Biochemist: How does a binder grip a largely helical surface where greasy phenylalanines lie among histidines, carboxylates and a lysine? Covering the rings can also take water away from their polar neighbours. The target is a Helicobacter dihydroneopterin aldolase/epimerase domain-containing protein, and the binder is a nanobody, numbered sequentially rather than by antibody convention.

Target: MELCLIIEDLTLDTIIGILPHERIQAQKLHLNAKIFYDYHQEFLDYTHIIEFITNDIHKHKYELLEDLLLNLTKNLKDTFVNITSLYLEVKKPEILKDCIPGASIKRSFV

Starting nanobody: DVQLVESGGGLVQPGGSLRLSCAASESILSGHMMAWYRQGPGEQRELVAVIFSESYATYADSVKGRFTISRDNAKNMVYLLMSNLRPEDTAVYYCNRYYSEPWGQGTQVTVSS

Predicted starting complex, target first:
Amino acid sequence: MELCLIIEDLTLDTIIGILPHERIQAQKLHLNAKIFYDYHQEFLDYTHIIEFITNDIHKHKYELLEDLLLNLTKNLKDTFVNITSLYLEVKKPEILKDCIPGASIKRSFV
Amino acid sequence: DVQLVESGGGLVQPGGSLRLSCAASESILSGHMMAWYRQGPGEQRELVAVIFSESYATYADSVKGRFTISRDNAKNMVYLLMSNLRPEDTAVYYCNRYYSEPWGQGTQVTVSS
Repeated sequence: MELCLIIEDLTLDTIIGILPHERIQAQKLHLNAKIFYDYHQEFLDYTHIIEFITNDIHKHKYELLEDLLLNLTKNLKDTFVNITSLYLEVKKPEILKDCIPGASIKRSFV
Repeated sequence: DVQLVESGGGLVQPGGSLRLSCAASESILSGHMMAWYRQGPGEQRELVAVIFSESYATYADSVKGRFTISRDNAKNMVYLLMSNLRPEDTAVYYCNRYYSEPWGQGTQVTVSS
């Protein structure tokens, strides 16, 4: 049976981006996720998923949003083996005055 | 910045057991995800097990049901209990905080008859 764990509006302060000031100053990153998994007897616990995502992003200090999306989805699957597919969306709400740029990924492991 | 020392490796027969230990300074394990990794000859380092800040644990498919990761925050220790060992478990085993550098020396586990 497939279930979906939903995380909306996870806000992190982290090093992200390629610009010189981005490499040394933390900025807000907004993350949304839908995590589909094969349920047998155990639910995925959102507290563990949030802890993992937070640690991964803080430790890696990703440059491109696309690098974050590709690596984080692989690392989530490697850690939580029952994941069947993921949707992740990340946005940098502070970088531009007139819009919020971001990127997303939909990734299947089946 | 972080000092982690792995120990407990050795030579063991197939089907045997070993308990690996990871000792850290008393201030760095609490509140952190900890992990065991391994690297076989000519292979890339791979994740074996992760233990979350509240002792929830996850395992690679290849070791699930045979290995158990645990932590003792009061002693700043992380352990890996390995049971029913197979020759393919032969590797240098490393303990670290999740995705952190630098890596320690590791501890060699050799499984052979």

Structural biologist: The structures and binding outcomes here are all computed predictions, not measurements. At the start, the nanobody's CDR2 loop meets target His48, Glu51, Phe52, Thr79 and Phe80, while CDR3 reaches target Asp56, Lys59 and His60. Each chain has its own Phe52.

Biochemist: Are threonine in place of binder Tyr56 and serine in place of Thr58 expected to increase affinity?

Structural biologist: No, a large decrease is expected. In CDR2, Tyr56 rests against target His48, while Thr58 touches target Thr79 and Phe80 and hydrogen-bonds to the Thr79 backbone. Smaller side chains may sacrifice that packing, but the mutant cannot be placed reliably.

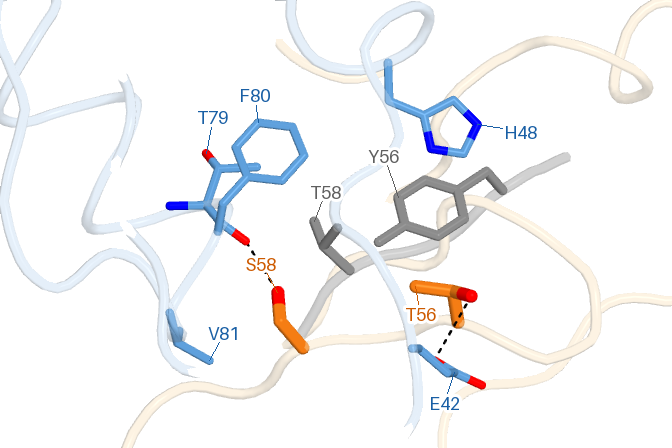
Threonine in place of Tyr56 and serine in place of Thr58, old side chains gray and new orange, with target His48, Thr79 and Phe80 in blue. In every panel, a dashed line is a polar contact in that particular model; the text follows the consensus of the predictions, so the two can differ.

Biochemist: Do serine in place of binder Phe52 and threonine in place of Arg97 leave binding unchanged?

Structural biologist: No, predicted binding falls sharply, with no dependable pose. The binder's ring ordinarily contacts target His48, Glu51, Phe52, Thr79 and Phe80. Losing it plausibly outweighs any relief from removing CDR3's positive charge near target Lys59.

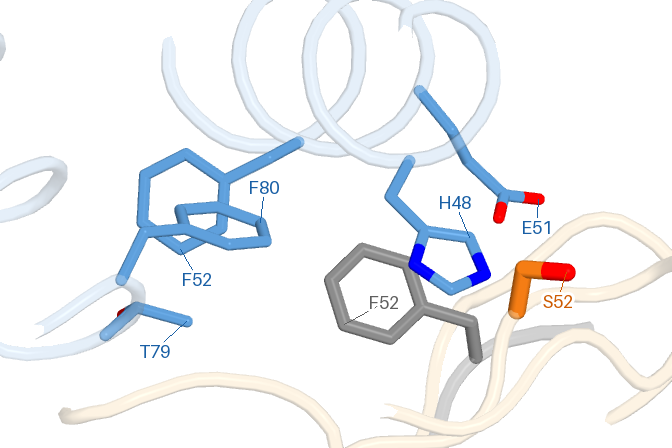
Serine in place of binder Phe52, with target His48, Glu51, Phe52, Thr79 and Phe80.

Biochemist: Tighter or looser with tyrosine in place of binder Val50 and arginine in place of Ser100?

Structural biologist: Much looser, in the prediction. Val50 in CDR2 grazes target Thr79, and Ser100 in CDR3 hydrogen-bonds to target Lys59. Tyrosine might crowd the interface and arginine repel the lysine, though there is no trustworthy mutant complex to inspect.

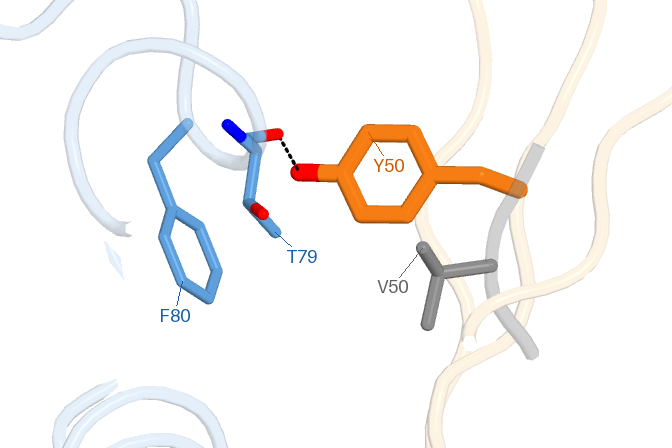
Tyrosine in place of Val50, with target Thr79 and Phe80.

Biochemist: What would you expect from threonine in place of binder Ile28, glycine in place of Ser55 and isoleucine in place of Tyr98?

Structural biologist: Expect stronger binding, probably, so this becomes the working design. Positions 28 in CDR1 and 55 in CDR2 make no lasting contact either way. Tyr98 packs against target Phe52 and hydrogen-bonds to target Asp56, whereas isoleucine only brushes the surface. Yet binder Leu47 gains contact with target Asp78, and binder Tyr99 with target Phe52. Perhaps less bulk lets the nanobody settle, but no single edit can take the credit.

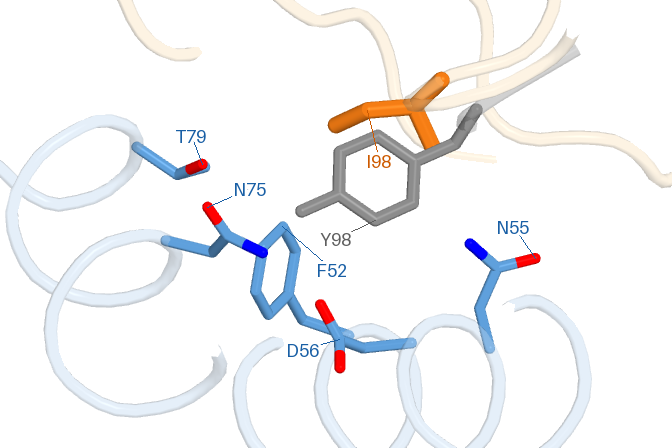
Isoleucine in place of Tyr98, with target Phe52, Asn55 and Asp56.

Biochemist: Should leucine in place of binder Phe52 and asparagine in place of Tyr99 raise affinity?

Structural biologist: No, a steep drop is expected, and the pose becomes uncertain. Tyr99 in CDR3 lies against target Phe52, His60 and Asn75, so both edits alter contacting residues. Leucine may poorly imitate the flat ring between target His48 and Phe80, though this pair cannot separate the effects.

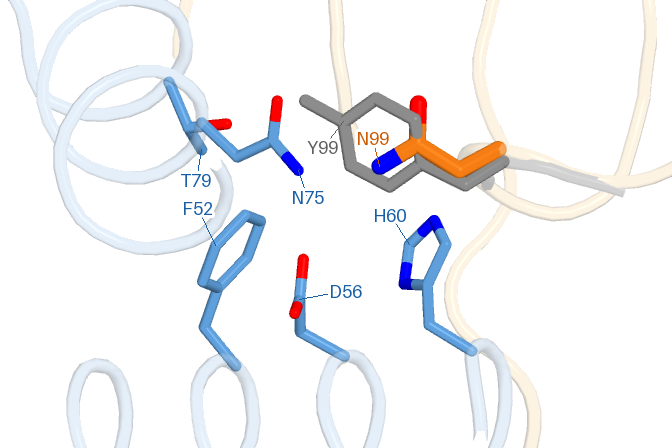
Asparagine in place of Tyr99, laid onto the earlier design's pose, with target Phe52, His60 and Asn75.

Biochemist: Does aspartate in place of binder Glu54 leave binding unchanged?

Structural biologist: No, predicted binding goes up, and the working design takes the edit. This CDR2 glutamate has no steady partner, while aspartate hydrogen-bonds to target His48. Framework Leu47 also gains contact with target Thr79. The charge is the same, so the shorter side chain probably positions its carboxylate better.

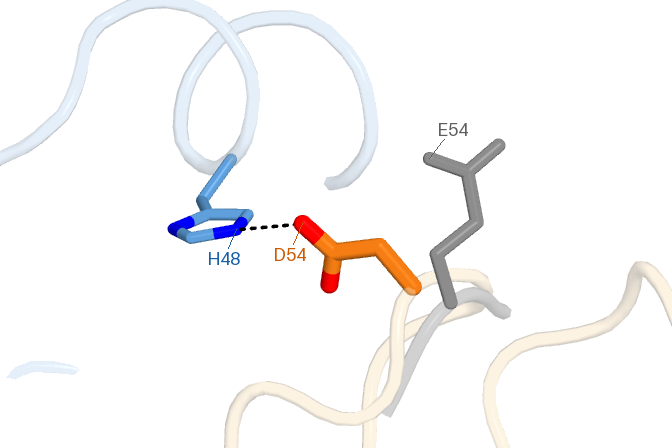
Aspartate in place of Glu54, with target His48.

Biochemist: Tighter or looser with isoleucine in place of binder Met33?

Structural biologist: Neither, really, as modelled, so methionine stays. From CDR1 it touches target Glu51, Phe52 and Asn55. The shorter, branched isoleucine misses the phenylalanine, suggesting that contact is dispensable.

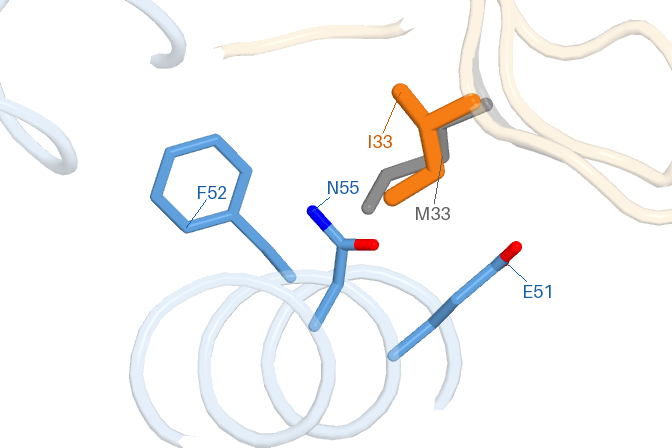
Isoleucine in place of Met33, with target Glu51, Phe52 and Asn55.

Biochemist: What would you expect from isoleucine in place of binder Leu29, glycine in place of Ile98 and tryptophan in place of Tyr99?

Structural biologist: Expect weaker binding, likely. Position 29 in CDR1 has no steady contact either way. Glycine gives up Ile98's packing against target Phe52, and tryptophan leaves tyrosine's partners for target His58. Binder Phe52 also loses target Thr79, and Ser100 its bond to target Lys59, suggesting that the nanobody shifts.

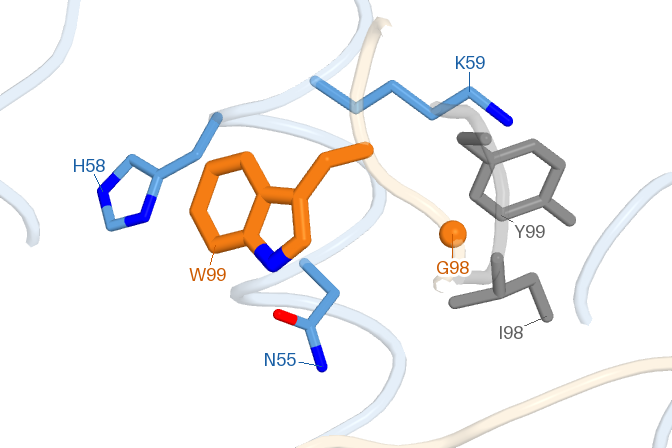
Tryptophan in place of Tyr99 and glycine in place of Ile98, the old binder laid onto the new pose, with target Asn55, His58 and Lys59.

Biochemist: Is affinity expected to rise with glutamate in place of binder Asp54 and tryptophan in place of both Tyr56 and Tyr99?

Structural biologist: No, a decrease is expected. Glutamate keeps the hydrogen bond to target His48 but approaches the like-charged target Glu51. Trp56 adds contact with target Phe80, and Trp99 spreads across the helix bearing target Asn55 and Lys59. Meanwhile, binder Leu47 and Val50 lose their packing around target Thr79. Repulsion or displacement could outweigh the added ring surface.

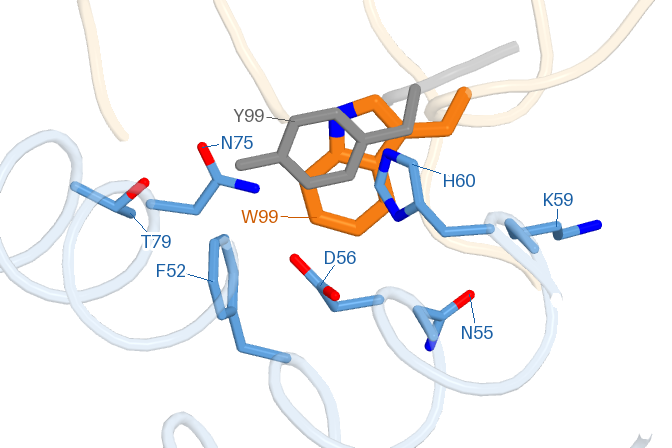
Tryptophan in place of Tyr99, with target Phe52, Asn55, Asp56, Lys59 and His60.

Biochemist: Does binding stay the same with arginine in place of binder Tyr59 and glutamine in place of Ile98?

Structural biologist: No, computed binding goes down. Either residue at CDR2 position 59 only skims target Val81. Polar glutamine meets target Asn55 instead of Phe52, binder Tyr99 loses target Phe52 and Asn75, and binder Ser100 loses its hydrogen bond. Reduced cover of the target's ring may contribute.

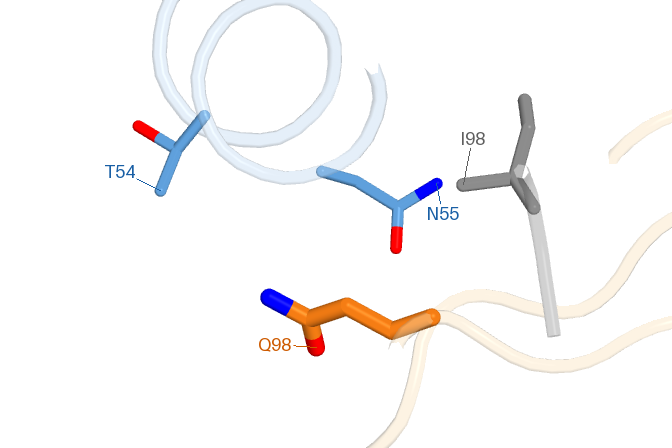
Glutamine in place of Ile98, the old binder laid onto the new pose, with target Thr54 and Asn55.

Biochemist: Tighter or looser with phenylalanine in place of binder Tyr56 and tyrosine in place of Thr58?

Structural biologist: Far looser is the prediction. Phe56 still rests on target His48. Tyr58 hydrogen-bonds to that histidine and touches target Phe80, but threonine's bond to the target Thr79 backbone is gone. Binder Leu47 and Phe52 lose target Asp78 and Thr79 respectively, as though the larger ring pries that edge open.

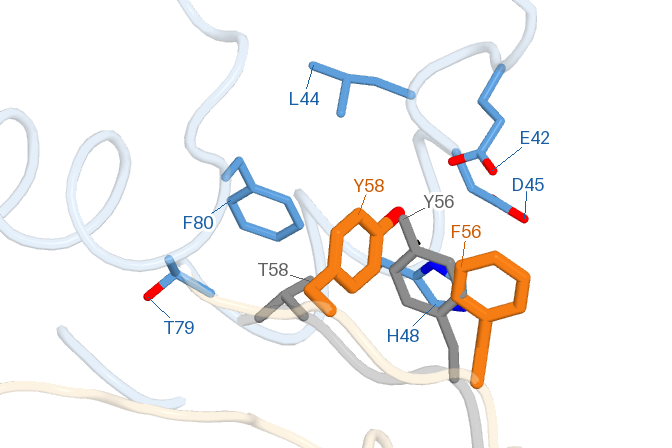
Tyrosine in place of Thr58 and phenylalanine in place of Tyr56, with target His48, Thr79 and Phe80.

Biochemist: What would you expect from glutamine in place of binder Phe52 and isoleucine in place of Tyr99?

Structural biologist: Expect much weaker binding, with no convincing pose. Both CDR2 and CDR3 lose a broadly contacting ring. A flexible amide is plausibly a poor partner for target Phe52 and Phe80, although isoleucine may share responsibility.

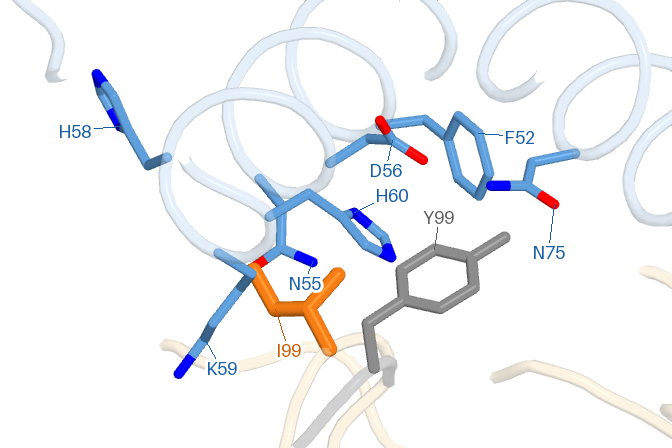
Isoleucine in place of Tyr99, laid onto the earlier design's pose, with target Phe52, Asp56, His60 and Asn75.

Biochemist: Should histidine in place of both binder Asp54 and Thr58 increase affinity?

Structural biologist: No, a large loss is expected. The original residues hydrogen-bond to target His48 and the Thr79 backbone. Bulkier imidazoles may not reproduce that geometry, but the mutant's placement is too uncertain to tell.

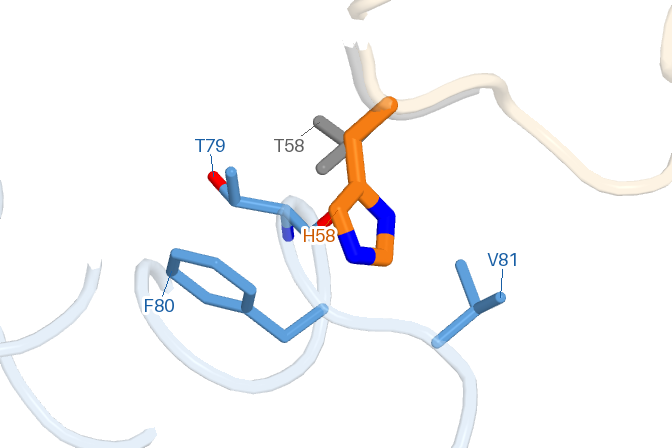
Histidine in place of Thr58, with target Thr79, Phe80 and Val81.

Biochemist: Does proline in place of binder Ile98 leave binding unchanged?

Structural biologist: Yes, predicted binding is about the same, and isoleucine stays. Contact with target Phe52 becomes glancing, and Ser100 loses its bond to target Lys59. A new hydrogen bond from the binder's Tyr99 backbone to target His60 may compensate.

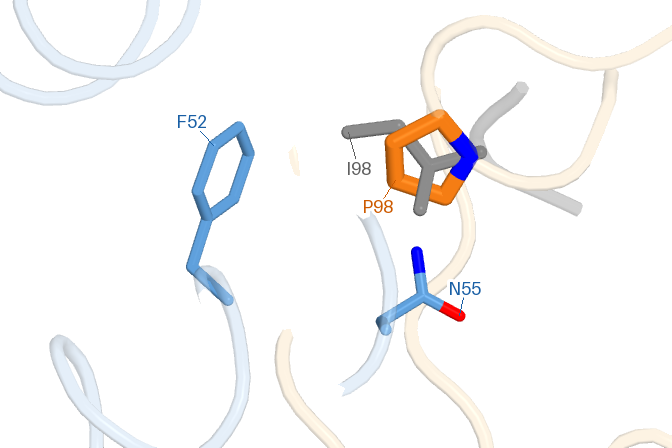
Proline in place of Ile98, with target Phe52 and Asn55.

Biochemist: Tighter or looser with aspartate in place of binder Thr58?

Structural biologist: Much looser, as computed, with no reliable pose. Threonine offers a hydroxyl for the target Thr79 backbone and a methyl for packing near target Phe80. Aspartate has neither, and burying its charge there is probably costly.

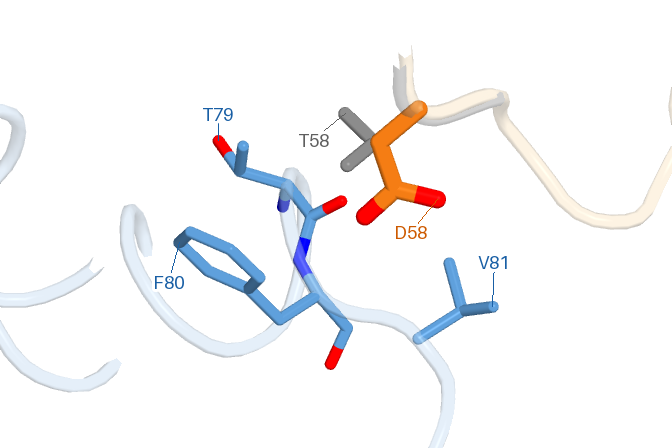
Aspartate in place of Thr58, laid onto the earlier design's pose, with target Thr79, Phe80 and Val81.

Biochemist: What would you expect from aspartate in place of binder His32 and asparagine in place of Tyr99?

Structural biologist: Expect stronger binding, probably, and both edits join the working design. Tyrosine's packing against target Phe52, Asp56, His60 and Asn75 gives way to a hydrogen bond with target Asn55 and contacts with Lys59 and His60. Binder Phe52 loses target Glu51. The small amide may suit this polar patch, but its effect is not isolated, and contacts cannot explain any contribution from CDR1 position 32, which has no steady partner. Asparagine's success here does point to leucine at binder position 52 as the likelier culprit in their earlier pairing.

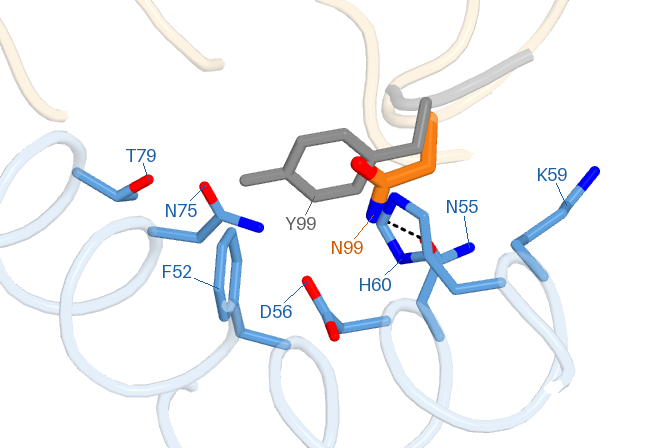
Asparagine in place of Tyr99, with target Phe52, Asn55, Lys59 and His60.

Biochemist: Which design comes out best overall?

Structural biologist: This working design, carrying Thr28, Asp32, Asp54, Gly55, Ile98 and Asn99. It is predicted to bind far better than the starting nanobody, with a confidently modelled interface.

Final nanobody: DVQLVESGGGLVQPGGSLRLSCAASESTLSGDMMAWYRQGPGEQRELVAVIFSDGYATYADSVKGRFTISRDNAKNMVYLLMSNLRPEDTAVYYCNRINSEPWGQGTQVTVSS

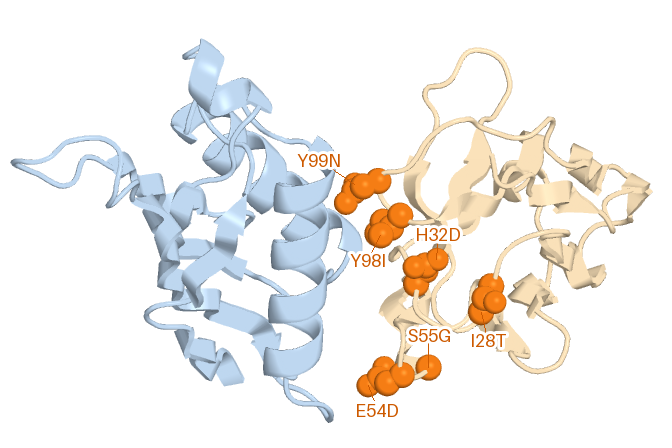
The whole final complex, target pale blue and binder pale orange, with side chains that differ from the start as orange spheres.

Biochemist: So what does this target want from a binder?

Structural biologist: The predictions favor a closely fitted CDR2: phenylalanine at 52 against target His48, Thr79 and Phe80, threonine at 58 bonding to the target Thr79 backbone, and a short carboxylate at 54 for target His48. In support, binder Ser53 and Tyr56 hydrogen-bond to target Glu51 and Glu42 respectively, while binder Met33, Leu47 and Val50 add packing.

In CDR3 they favor a compact nonpolar residue at 98, isoleucine or proline, beside target Phe52 and, at least alongside binder Asp32, a small amide at 99 for target Asn55. They disfavor aspartate at binder position 58. With less certainty, because those edits come in combinations, they also disfavor rings at 58, losing the ring at 52, and tryptophan at 99.